Substitutions in an antibody Fv against the RelE toxin

The starting design is an antibody Fv that sits across a helical face and an adjoining strand of the addiction module toxin RelE from the Parcubacteria group. The structures here are computed, and every change in binding is a prediction rather than a measurement.

Target: MYKVFPSNQYRKSLKRVAQHKDFNVKKLDEIVLLLKNSEKLAPQYKDHELKGEYTGIRECHIQNDMLLLYRKEKDVLVLLLVDIGTHSYLFE

Starting design: VH: QVQLVQSGGGLVKPGGSLRLSCAASGFKFDDAFMSWIRQAPGKGLEWVSDIDTDSQFKEYADFVKGRLTISRDNVKNSMYLHMNSLRVEDTAVYYCARENFILDVWGQGTLVTVSA VL: EIVMTQSPGTLSLSPGETATLSCRASQMDTIFLIAWYQQRRGQAPRLLIYGEDLRFTDTPDRFRGSGSGTDFILTISRLEPEDFAVYYCQYDSPLSWTFGQGTKLEIK

The two are predicted to dock like this:
Amino acid sequence: MYKVFPSNQYRKSLKRVAQHKDFNVKKLDEIVLLLKNSEKLAPQYKDHELKGEYTGIRECHIQNDMLLLYRKEKDVLVLLLVDIGTHSYLFE
Amino acid sequence: QVQLVQSGGGLVKPGGSLRLSCAASGFKFDDAFMSWIRQAPGKGLEWVSDIDTDSQFKEYADFVKGRLTISRDNVKNSMYLHMNSLRVEDTAVYYCARENFILDVWGQGTLVTVSA
Amino acid sequence: EIVMTQSPGTLSLSPGETATLSCRASQMDTIFLIAWYQQRRGQAPRLLIYGEDLRFTDTPDRFRGSGSGTDFILTISRLEPEDFAVYYCQYDSPLSWTFGQGTKLEIK
């Protein structure tokens, strides 16, 4: 089981995302629990590894146009929450 | 060495104002979230307010909202709590702390006494 | 709203004994850290344990955190005189901050 550590960038982005009334924090909690327990995400979460400057970081979908960026450090069993937000917020 | 040094407390009448200061050293202040926590005499710890790395997000406990303002100066490596419209129930020791997922560095505390 | 409930309120023991302090969260988020703080009389609190069971810098190995779900325990083995203090647990998540009310560990 991984220990979950939110980065400061994730914390700042989450505060921004949480201001949206459509944001479903329970979906975020469910996904993080699955990742913490090393469970494979179902296809609807569209979990995949990012390329280029984001190599080593994975992306999955929480809800419509809301993405979680994360990294697992298997040697020390850490799940690092890197960032959260819409595609445009994260990649523009 | 990592430390937080506080100043600015004292005795004030109800309705009065104070500014508490928290000076940081030994770490990258502009990379850290910062918090204020208070403790009334004989009571437990109570979160008051926090601020992110660049002052984009400031949060306050309901009991102080509208009366207290948190701020930071990343050039001076300092955080402040501006206290207005003080009430007797605001009497407490106020601690500043570095927020690194948890409160890992604490200041020594500053007593604020609000008394007629 | 998360409430942290600590028990017992006061624990009276002698040096050399083992203390067991409990902390219960009213509900569980997945993204949170449990921390334990020590406050000696007249001093600021200091962090002892974070991430449920990780000792912070300079925390003696006689301090052990454990727990899961909503139930967390701080165990202090081989109590020394300086360990008689008030202990607070804290629930810390990106969206919520809550302290327990404290457990006073006093010398018998």
């Amino acid at each position: 089981m991984y220990k979950v550590f939110p980065s400061n960038q994730y914390r700042k982005s989450l505060k921004r995302v949480a201001q949206h009334k459509d944001f479903n924090v329970k979906k975020l909690d469910e996904i993080v629990l699955l990742l913490k327990n090393s469970e494979k995400l179902a296809p609807q979460y569209k979990d995949h590894e990012l390329k280029g400057e984001y190599t080593g970081i994975r992306e999955c979908h929480i809800q419509n146009d809301m993405l979680l960026l994360y990294r697992k450090e298997k040697d020390v069993l850490v799940l690092l929450l890197v960032d959260i937000g819409t595609h445009s917020y994260l990649f523009e | 060495q990592v430390q937080l040094v506080q100043s600015g407390g004292g005795l004030v009448k109800p309705g009065g104002s104070l500014r508490l200061s928290c000076a940081a050293s030994g770490f990258k202040f502009d990379d850290a979230f910062m918090s204020w926590i208070r403790q009334a005499p004989g009571k437990g710890l109570e979160w008051v307010s926090d601020i992110d790395t660049d002052s984009q997000f400031k949060e306050y406990a309901d009991f102080v909202k509208g009366r207290l303002t948190i701020s930071r100066d990343n050039v001076k490596n300092s955080m402040y709590l501006h206290m207005n419209s003080l009430r007797v129930e605001d009497t407490a020791v106020y601690y500043c702390a570095r927020e690194n997922f948890i409160l890992d560095v604490w200041g020594q505390g500053t007593l604020v006494t609000v008394s007629a | 709203e998360i409430v942290m409930t600590q028990s017992p309120g006061t624990l009276s023991l002698s040096p050399g004994e083992t203390a067991t302090l409990s902390c219960r969260a009213s509900q569980m988020d997945t993204i949170f850290l449990i921390a334990w703080y020590q406050q000696r009389r007249g001093q600021a609190p200091r962090l002892l344990i974070y991430g449920e069971d990780l000792r912070f810098t300079d925390t003696p190995d006689r301090f052990r955190g454990s727990g899961s779900g909503t139930d967390f325990i701080l165990t202090i083995s081989r109590l020394e005189p300086e360990d008689f203090a008030v202990y607070y647990c804290q629930y810390d998540s990106p969206l919520s901050w809550t302290f327990g009310q404290g457990t006073k560990l006093e010398i018998k």

Numbering is sequential along each chain. Binder residues are marked HC (heavy chain) or LC (light chain), and unmarked residues belong to the target.

The HC faces a basic helix, with HC Glu99, HC Asp54 and HC Glu59 pairing with Arg11, Lys12 and Lys15, respectively. The LC reaches Lys3 on the strand, Leu14, and a second helix around Asp29 and Val32. Each mutant is built on and compared with the best design so far, which I call the reference.

Were the binder to take on LC Leu33 to Glu and LC Asp92 to Met, the predicted result would be better binding. In CDR-L1, the leucine lies against Phe5, whereas the glutamate only grazes Lys3 and Val4. Neither residue at LC 92, in CDR-L3, holds a steady contact, and LC Ile31 loses Leu28 and Leu81. The contacts don't explain the gain, and neither substitution can be credited alone. This mutant becomes the reference.

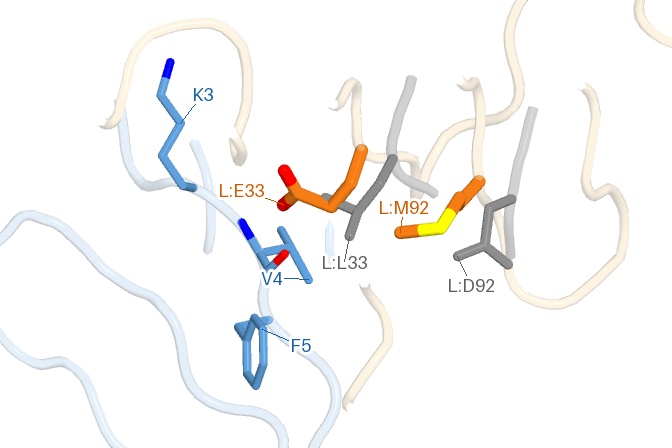
LC Leu33 to Glu and LC Asp92 to Met with Lys3, Val4 and Phe5, showing old side chains in gray, new ones in orange and target residues in blue. The close-ups each come from a single predicted structure, whose polar contacts are dashed; the description keeps to bonds found in a majority of the models.

For LC Pro94 to Ser, the computed binding outlook is strongly positive. The proline in CDR-L3 rests on Leu14, while the serine hydrogen bonds to Asp29. Across the interface, HC Asp50 takes over Lys15 from HC Glu59, and HC Phe33 also reaches that lysine. A small hydrogen bond donor probably suits the acidic Asp29 and lets the Fv settle differently. The serine is carried forward.

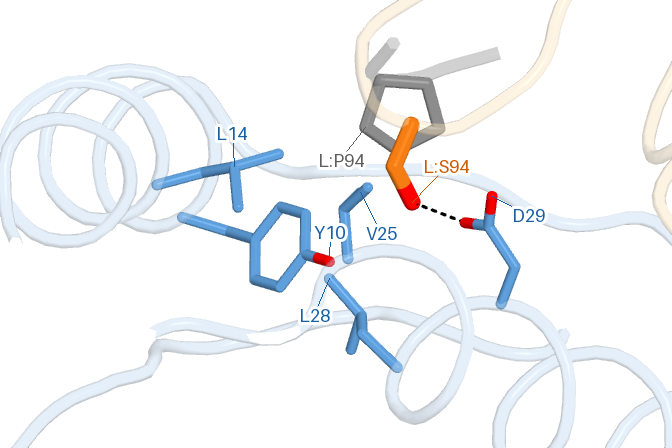
LC Pro94 to Ser with Leu14 and Asp29, the old binder overlaid on the new pose.

My prediction is that LC Asp53 to Lys weakens binding. The aspartate in CDR-L2 forms a salt bridge with Lys3, but the lysine finds no lasting partner. LC Gly51 and LC Glu52 also let go of Lys3, although LC Glu33 picks it up. A positive charge probably disrupts this acidic loop's hold. The reference stands.

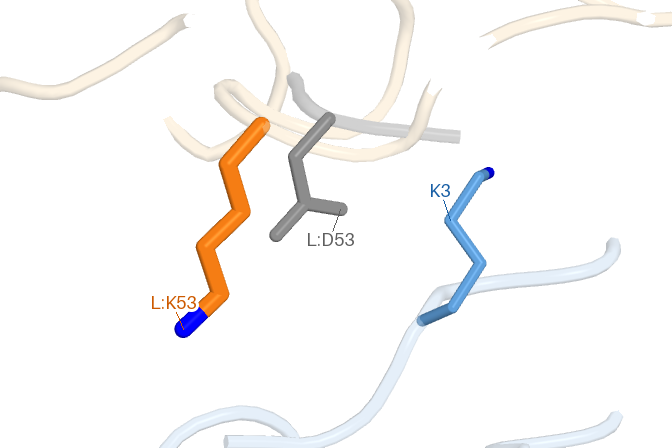
LC Asp53 to Lys beside Lys3.

In the modelled complex, the LC Ser93 to Gly mutant binds far less favorably than the reference and is dropped. This CDR-L3 serine only brushes Asp29, and the glycine has no steady contact. Yet Lys15 returns to HC Glu59, leaving HC Asp50 and HC Phe33. Glycine may loosen a loop that helps position both chains.

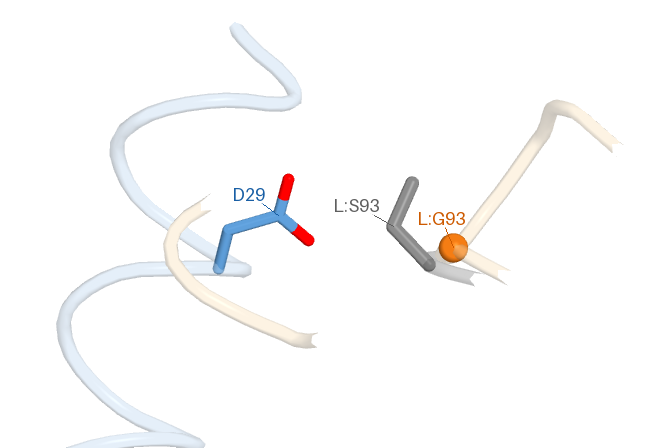
LC Ser93 to Gly near Asp29.

With HC Phe33 to Leu and LC Phe32 to Tyr, the expected result is a large loss of binding. In CDR-H1, the phenylalanine spans Asn8, Arg11, Lys12 and Lys15, while leucine reaches only Arg11. In CDR-L1, tyrosine keeps Val32 and adds Val4, but gives up Asp29 and a backbone hydrogen bond to Lys36. Either change could be responsible, and neither is kept.

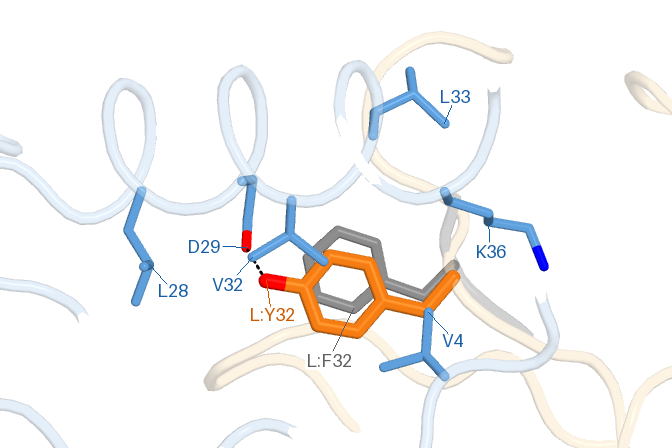
LC Phe32 to Tyr with Val4, Asp29, Val32 and Lys36.

The predicted outlook for HC Phe33 to Asp is negative. Aspartate forms salt bridges with Arg11 and Lys15, but the ring's broad contact is gone, as are the links from HC Asp31 to Asn8 and HC Asp50 to Lys15. Arginine and lysine have long hydrocarbon stems, and covering them seems worth more here than adding another acid. Phenylalanine stays.

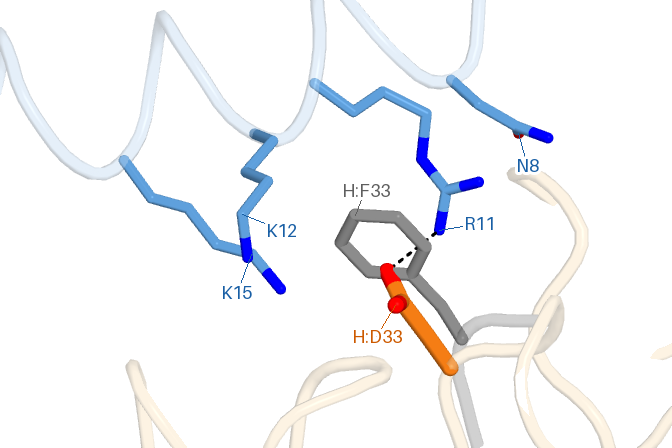
HC Phe33 to Asp with Asn8, Arg11, Lys12 and Lys15.

I expect HC Asp50 to Ser to weaken binding. This CDR-H2 position loses its salt bridge with Lys15, and the neutral serine makes no stable contact. HC Glu59 steps in, but apparently does not make up the difference. The aspartate is retained.

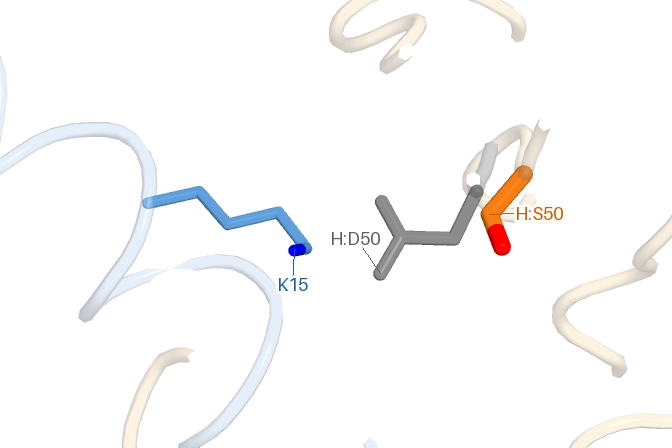
HC Asp50 to Ser beside Lys15.

Combining LC Phe32 to Tyr with LC Ser94 to Pro gives a mutant computed to bind less favorably than the reference. The tyrosine merely skims Val4 and Lys36, losing the phenylalanine's hold on Asp29 and Val32. The proline returns to Leu14 and cannot donate serine's hydrogen bond to Asp29. That fits the earlier preference for serine, though the tyrosine's share is unknown. Both are discarded.

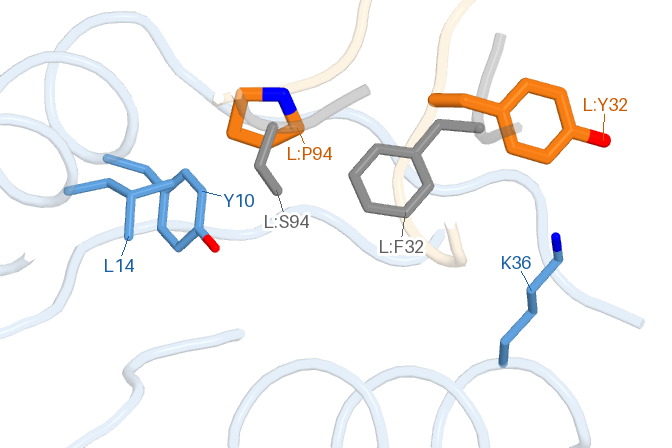
LC Phe32 to Tyr and LC Ser94 to Pro with Tyr10, Leu14 and Lys36, the old binder overlaid on the new pose.

Were the binder to take on HC Phe33 to Tyr, predicted binding would fall sharply. Tyrosine keeps Arg11 and hydrogen bonds to the Lys12 backbone, but no longer lies along Asn8, Lys12 and Lys15. HC Asp50 also loses Lys15. An aromatic ring alone is evidently not enough, and accommodating the hydroxyl may pull it out of place. The reference is unchanged.

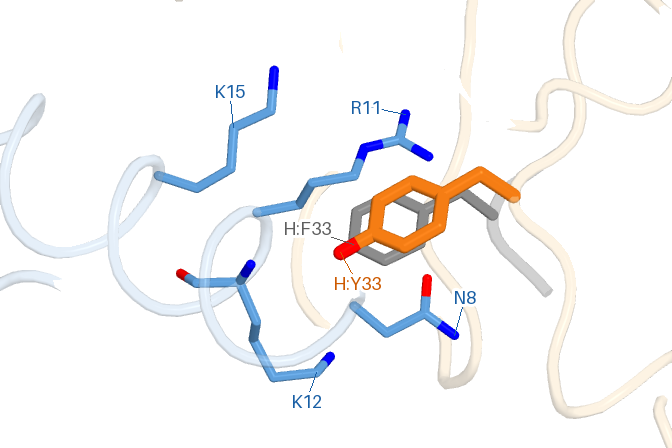
HC Phe33 to Tyr with Asn8, Arg11, Lys12 and Lys15.

For LC Ile31 to Tyr, the modelled binding outlook is positive. In the reference, this CDR-L1 isoleucine has only a glancing contact with the target's Leu33. Tyrosine spreads over Val4, Asp29, Val32, Leu33 and Lys36, and its backbone hydrogen bonds to that of Asp29. LC Thr30 gains Lys26 and Glu30, while LC Phe32 gives up its hold on this helix. The large ring probably covers the partly hydrophobic patch better. This mutant is the new reference.

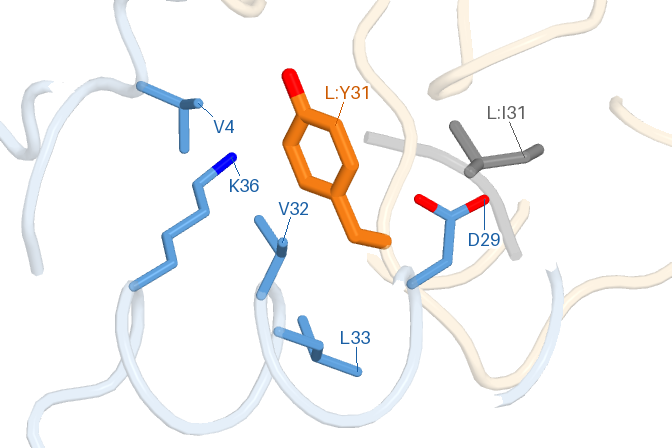
LC Ile31 to Tyr with Val4, Asp29, Val32, Leu33 and Lys36, the old binder overlaid on the new pose.

My prediction is that HC Asp31 to Lys with HC Asp54 to Lys greatly weakens binding. The CDR-H1 backbone hydrogen bond to Asn8 and the CDR-H2 salt bridge with Lys12 both vanish, and neither lysine settles on the target. The pose shifts, taking HC Phe33 off Arg11 and Lys15. Repulsion from the basic helix is a plausible cause, and the pair is dropped.

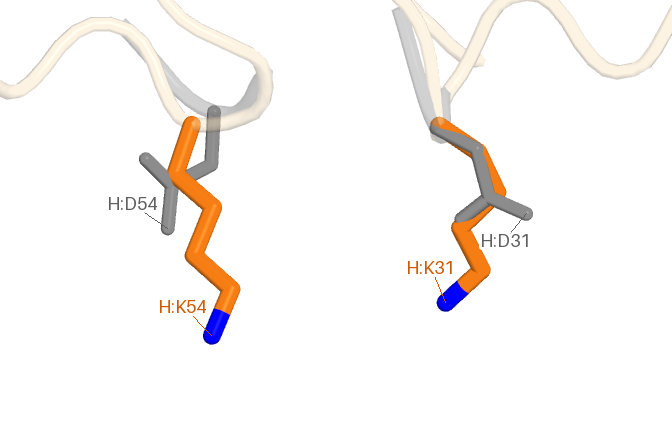
HC Asp31 to Lys and HC Asp54 to Lys, the old binder overlaid on the new pose, with no target residue near enough to draw.

In the computed complex, the mutant with HC Phe57 to Thr and HC Glu99 to Lys binds less favorably than the reference. The CDR-H2 phenylalanine covers Lys12, Lys15, Arg16 and Gln19, whereas threonine reaches only Lys15. In CDR-H3, lysine preserves the backbone hydrogen bond to Arg11 but loses the salt bridge. Lost coverage and reversed charge could each hurt, and neither substitution is kept.

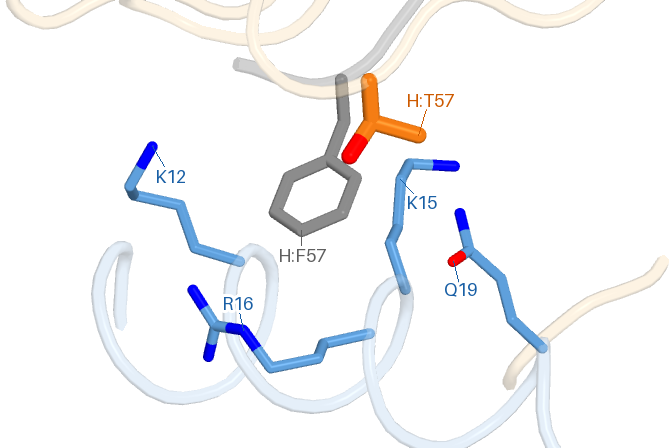
HC Phe57 to Thr with Lys12, Lys15, Arg16 and Gln19.

With LC Tyr31 to His, the expected result is a loss of binding. Histidine retains most of tyrosine's contacts, including the backbone hydrogen bond, but misses Lys36, which pairs with LC Glu33. The smaller, more polar ring probably covers the patch less well. Tyrosine stays.

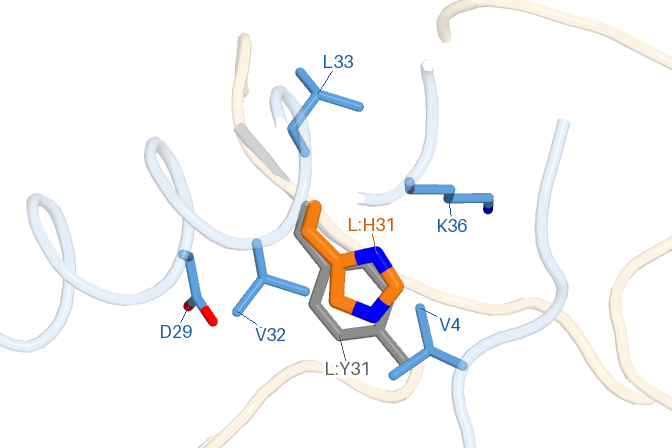
LC Tyr31 to His with Val4, Asp29, Val32, Leu33 and Lys36.

The predicted outlook for HC Phe33 to Pro is negative. In place of the phenylalanine's broad contact, proline makes only a faint one with Arg11. HC Asp31 loses Asn8 and HC Glu99 loses Arg11, suggesting that the phenylalanine also keeps neighboring polar contacts aligned. The reference holds.

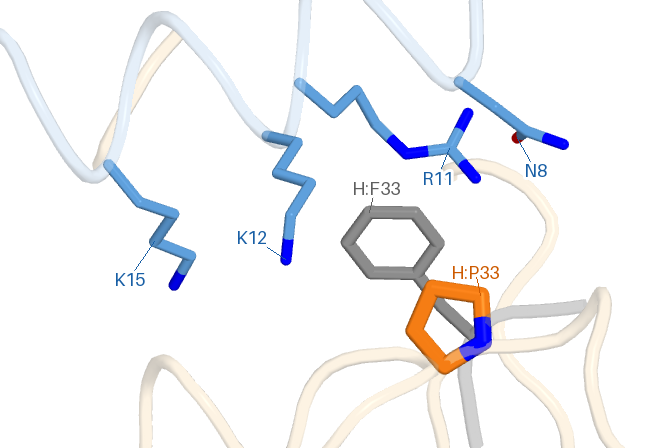
HC Phe33 to Pro with Asn8, Arg11, Lys12 and Lys15.

I expect HC Asp52 to Tyr with HC Thr53 to Glu to weaken binding. Within CDR-H2, the salt bridge to Lys12 moves from the aspartate to the new glutamate, where threonine had hardly any contact. The tyrosine leans on Lys12 and Lys15, while HC Phe33 and HC Asp50 both lose Lys15. The added ring may crowd them out, although its effect is not isolated. The pair is set aside.

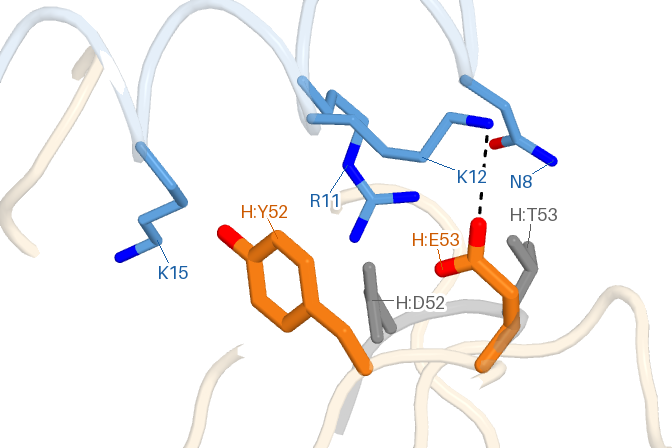
HC Asp52 to Tyr and HC Thr53 to Glu with Asn8, Arg11, Lys12 and Lys15.

In the modelled complex, the HC Phe101 to Tyr mutant binds about as favorably as the reference. This CDR-H3 ring keeps Pro6 and adds Phe5 and Arg11. There seems to be room for a hydroxyl, but the extra contacts bring no clear benefit, so phenylalanine remains.

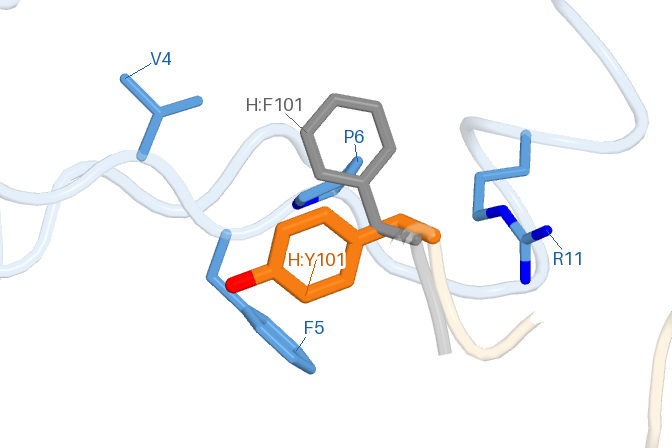
HC Phe101 to Tyr with Phe5, Pro6 and Arg11.

Were the binder to take on HC Phe33 to Gln and LC Leu95 to Arg, predicted binding would be far worse. These replace the ring on the basic helix and a CDR-L3 leucine nestled against Leu14, Ala18 and Val25. The mutant cannot be placed reliably on the target, so its contacts are unknown. Making both hydrophobic anchors polar may be too much, and neither change is kept.

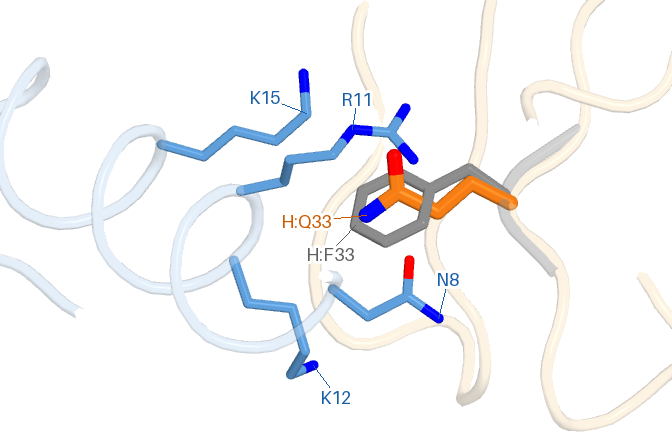
HC Phe33 to Gln with Asn8, Arg11, Lys12 and Lys15, the mutant overlaid on the earlier design's pose.

For HC Glu99 to Gln with LC Ser94 to Arg, the computed outlook is strongly negative. Glutamine hydrogen bonds to Arg11 but cannot keep the salt bridge. Arginine replaces serine's hydrogen bond to Asp29 with a salt bridge and touches Leu14 and Val25, while HC Asp50 loses Lys15 and LC Thr30 loses Lys26 and Glu30. The lost acid, the added bulk or both may be responsible. The pair is dropped.

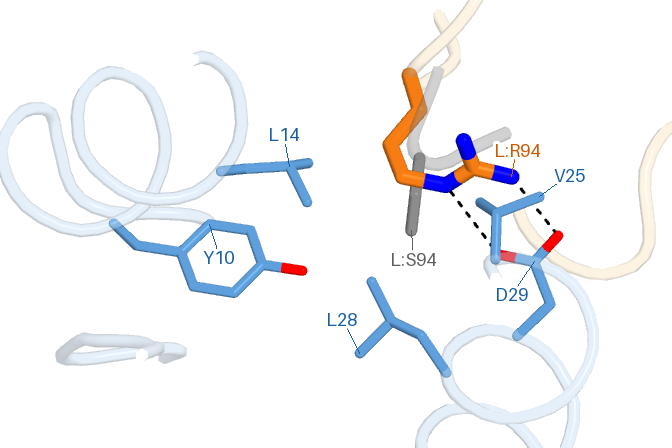
LC Ser94 to Arg with Leu14, Val25 and Asp29.

The best design overall carries LC Ile31 to Tyr, LC Leu33 to Glu, LC Asp92 to Met and LC Pro94 to Ser, with the HC unchanged. It is predicted to bind far better than the start, and its interface is modelled with confidence.

Final design: VH: QVQLVQSGGGLVKPGGSLRLSCAASGFKFDDAFMSWIRQAPGKGLEWVSDIDTDSQFKEYADFVKGRLTISRDNVKNSMYLHMNSLRVEDTAVYYCARENFILDVWGQGTLVTVSA VL: EIVMTQSPGTLSLSPGETATLSCRASQMDTYFEIAWYQQRRGQAPRLLIYGEDLRFTDTPDRFRGSGSGTDFILTISRLEPEDFAVYYCQYMSSLSWTFGQGTKLEIK

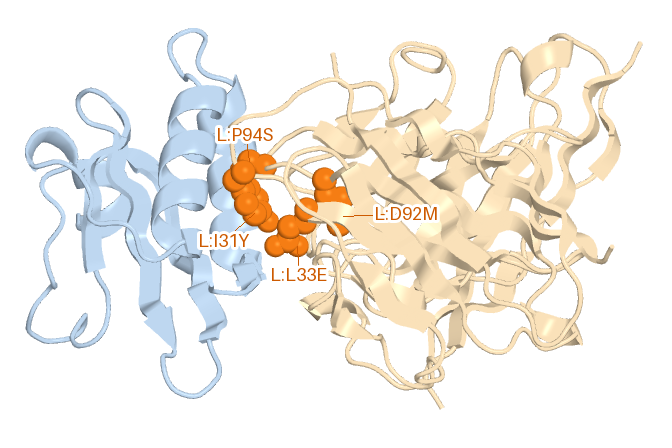
The whole final complex, with the target in pale blue, the binder in pale orange and side chains that differ from the start as orange spheres.

Against the target's basic helix, the predictions favor phenylalanine at HC 33, surrounded by acids: HC Asp50 for Lys15, HC Asp52 and HC Asp54 for Lys12, and HC Glu99 for Arg11. HC Phe57 adds coverage, and HC 101 accepts phenylalanine or tyrosine. The case for HC 52, 54, 57 and 99 is less direct, since they change only in paired substitutions.

On the LC, the predictions favor a large aromatic, Tyr31, over the target's Val32 patch and an acidic CDR-L2 for Lys3. They also favor serines at LC 93 and LC 94 near Asp29 and, more tentatively, hydrophobic LC Leu95 against Leu14, Ala18 and Val25. They argue against lysines facing the target's positive charges, glycine at LC 93, and every tested replacement of HC Phe33, even one that adds salt bridges.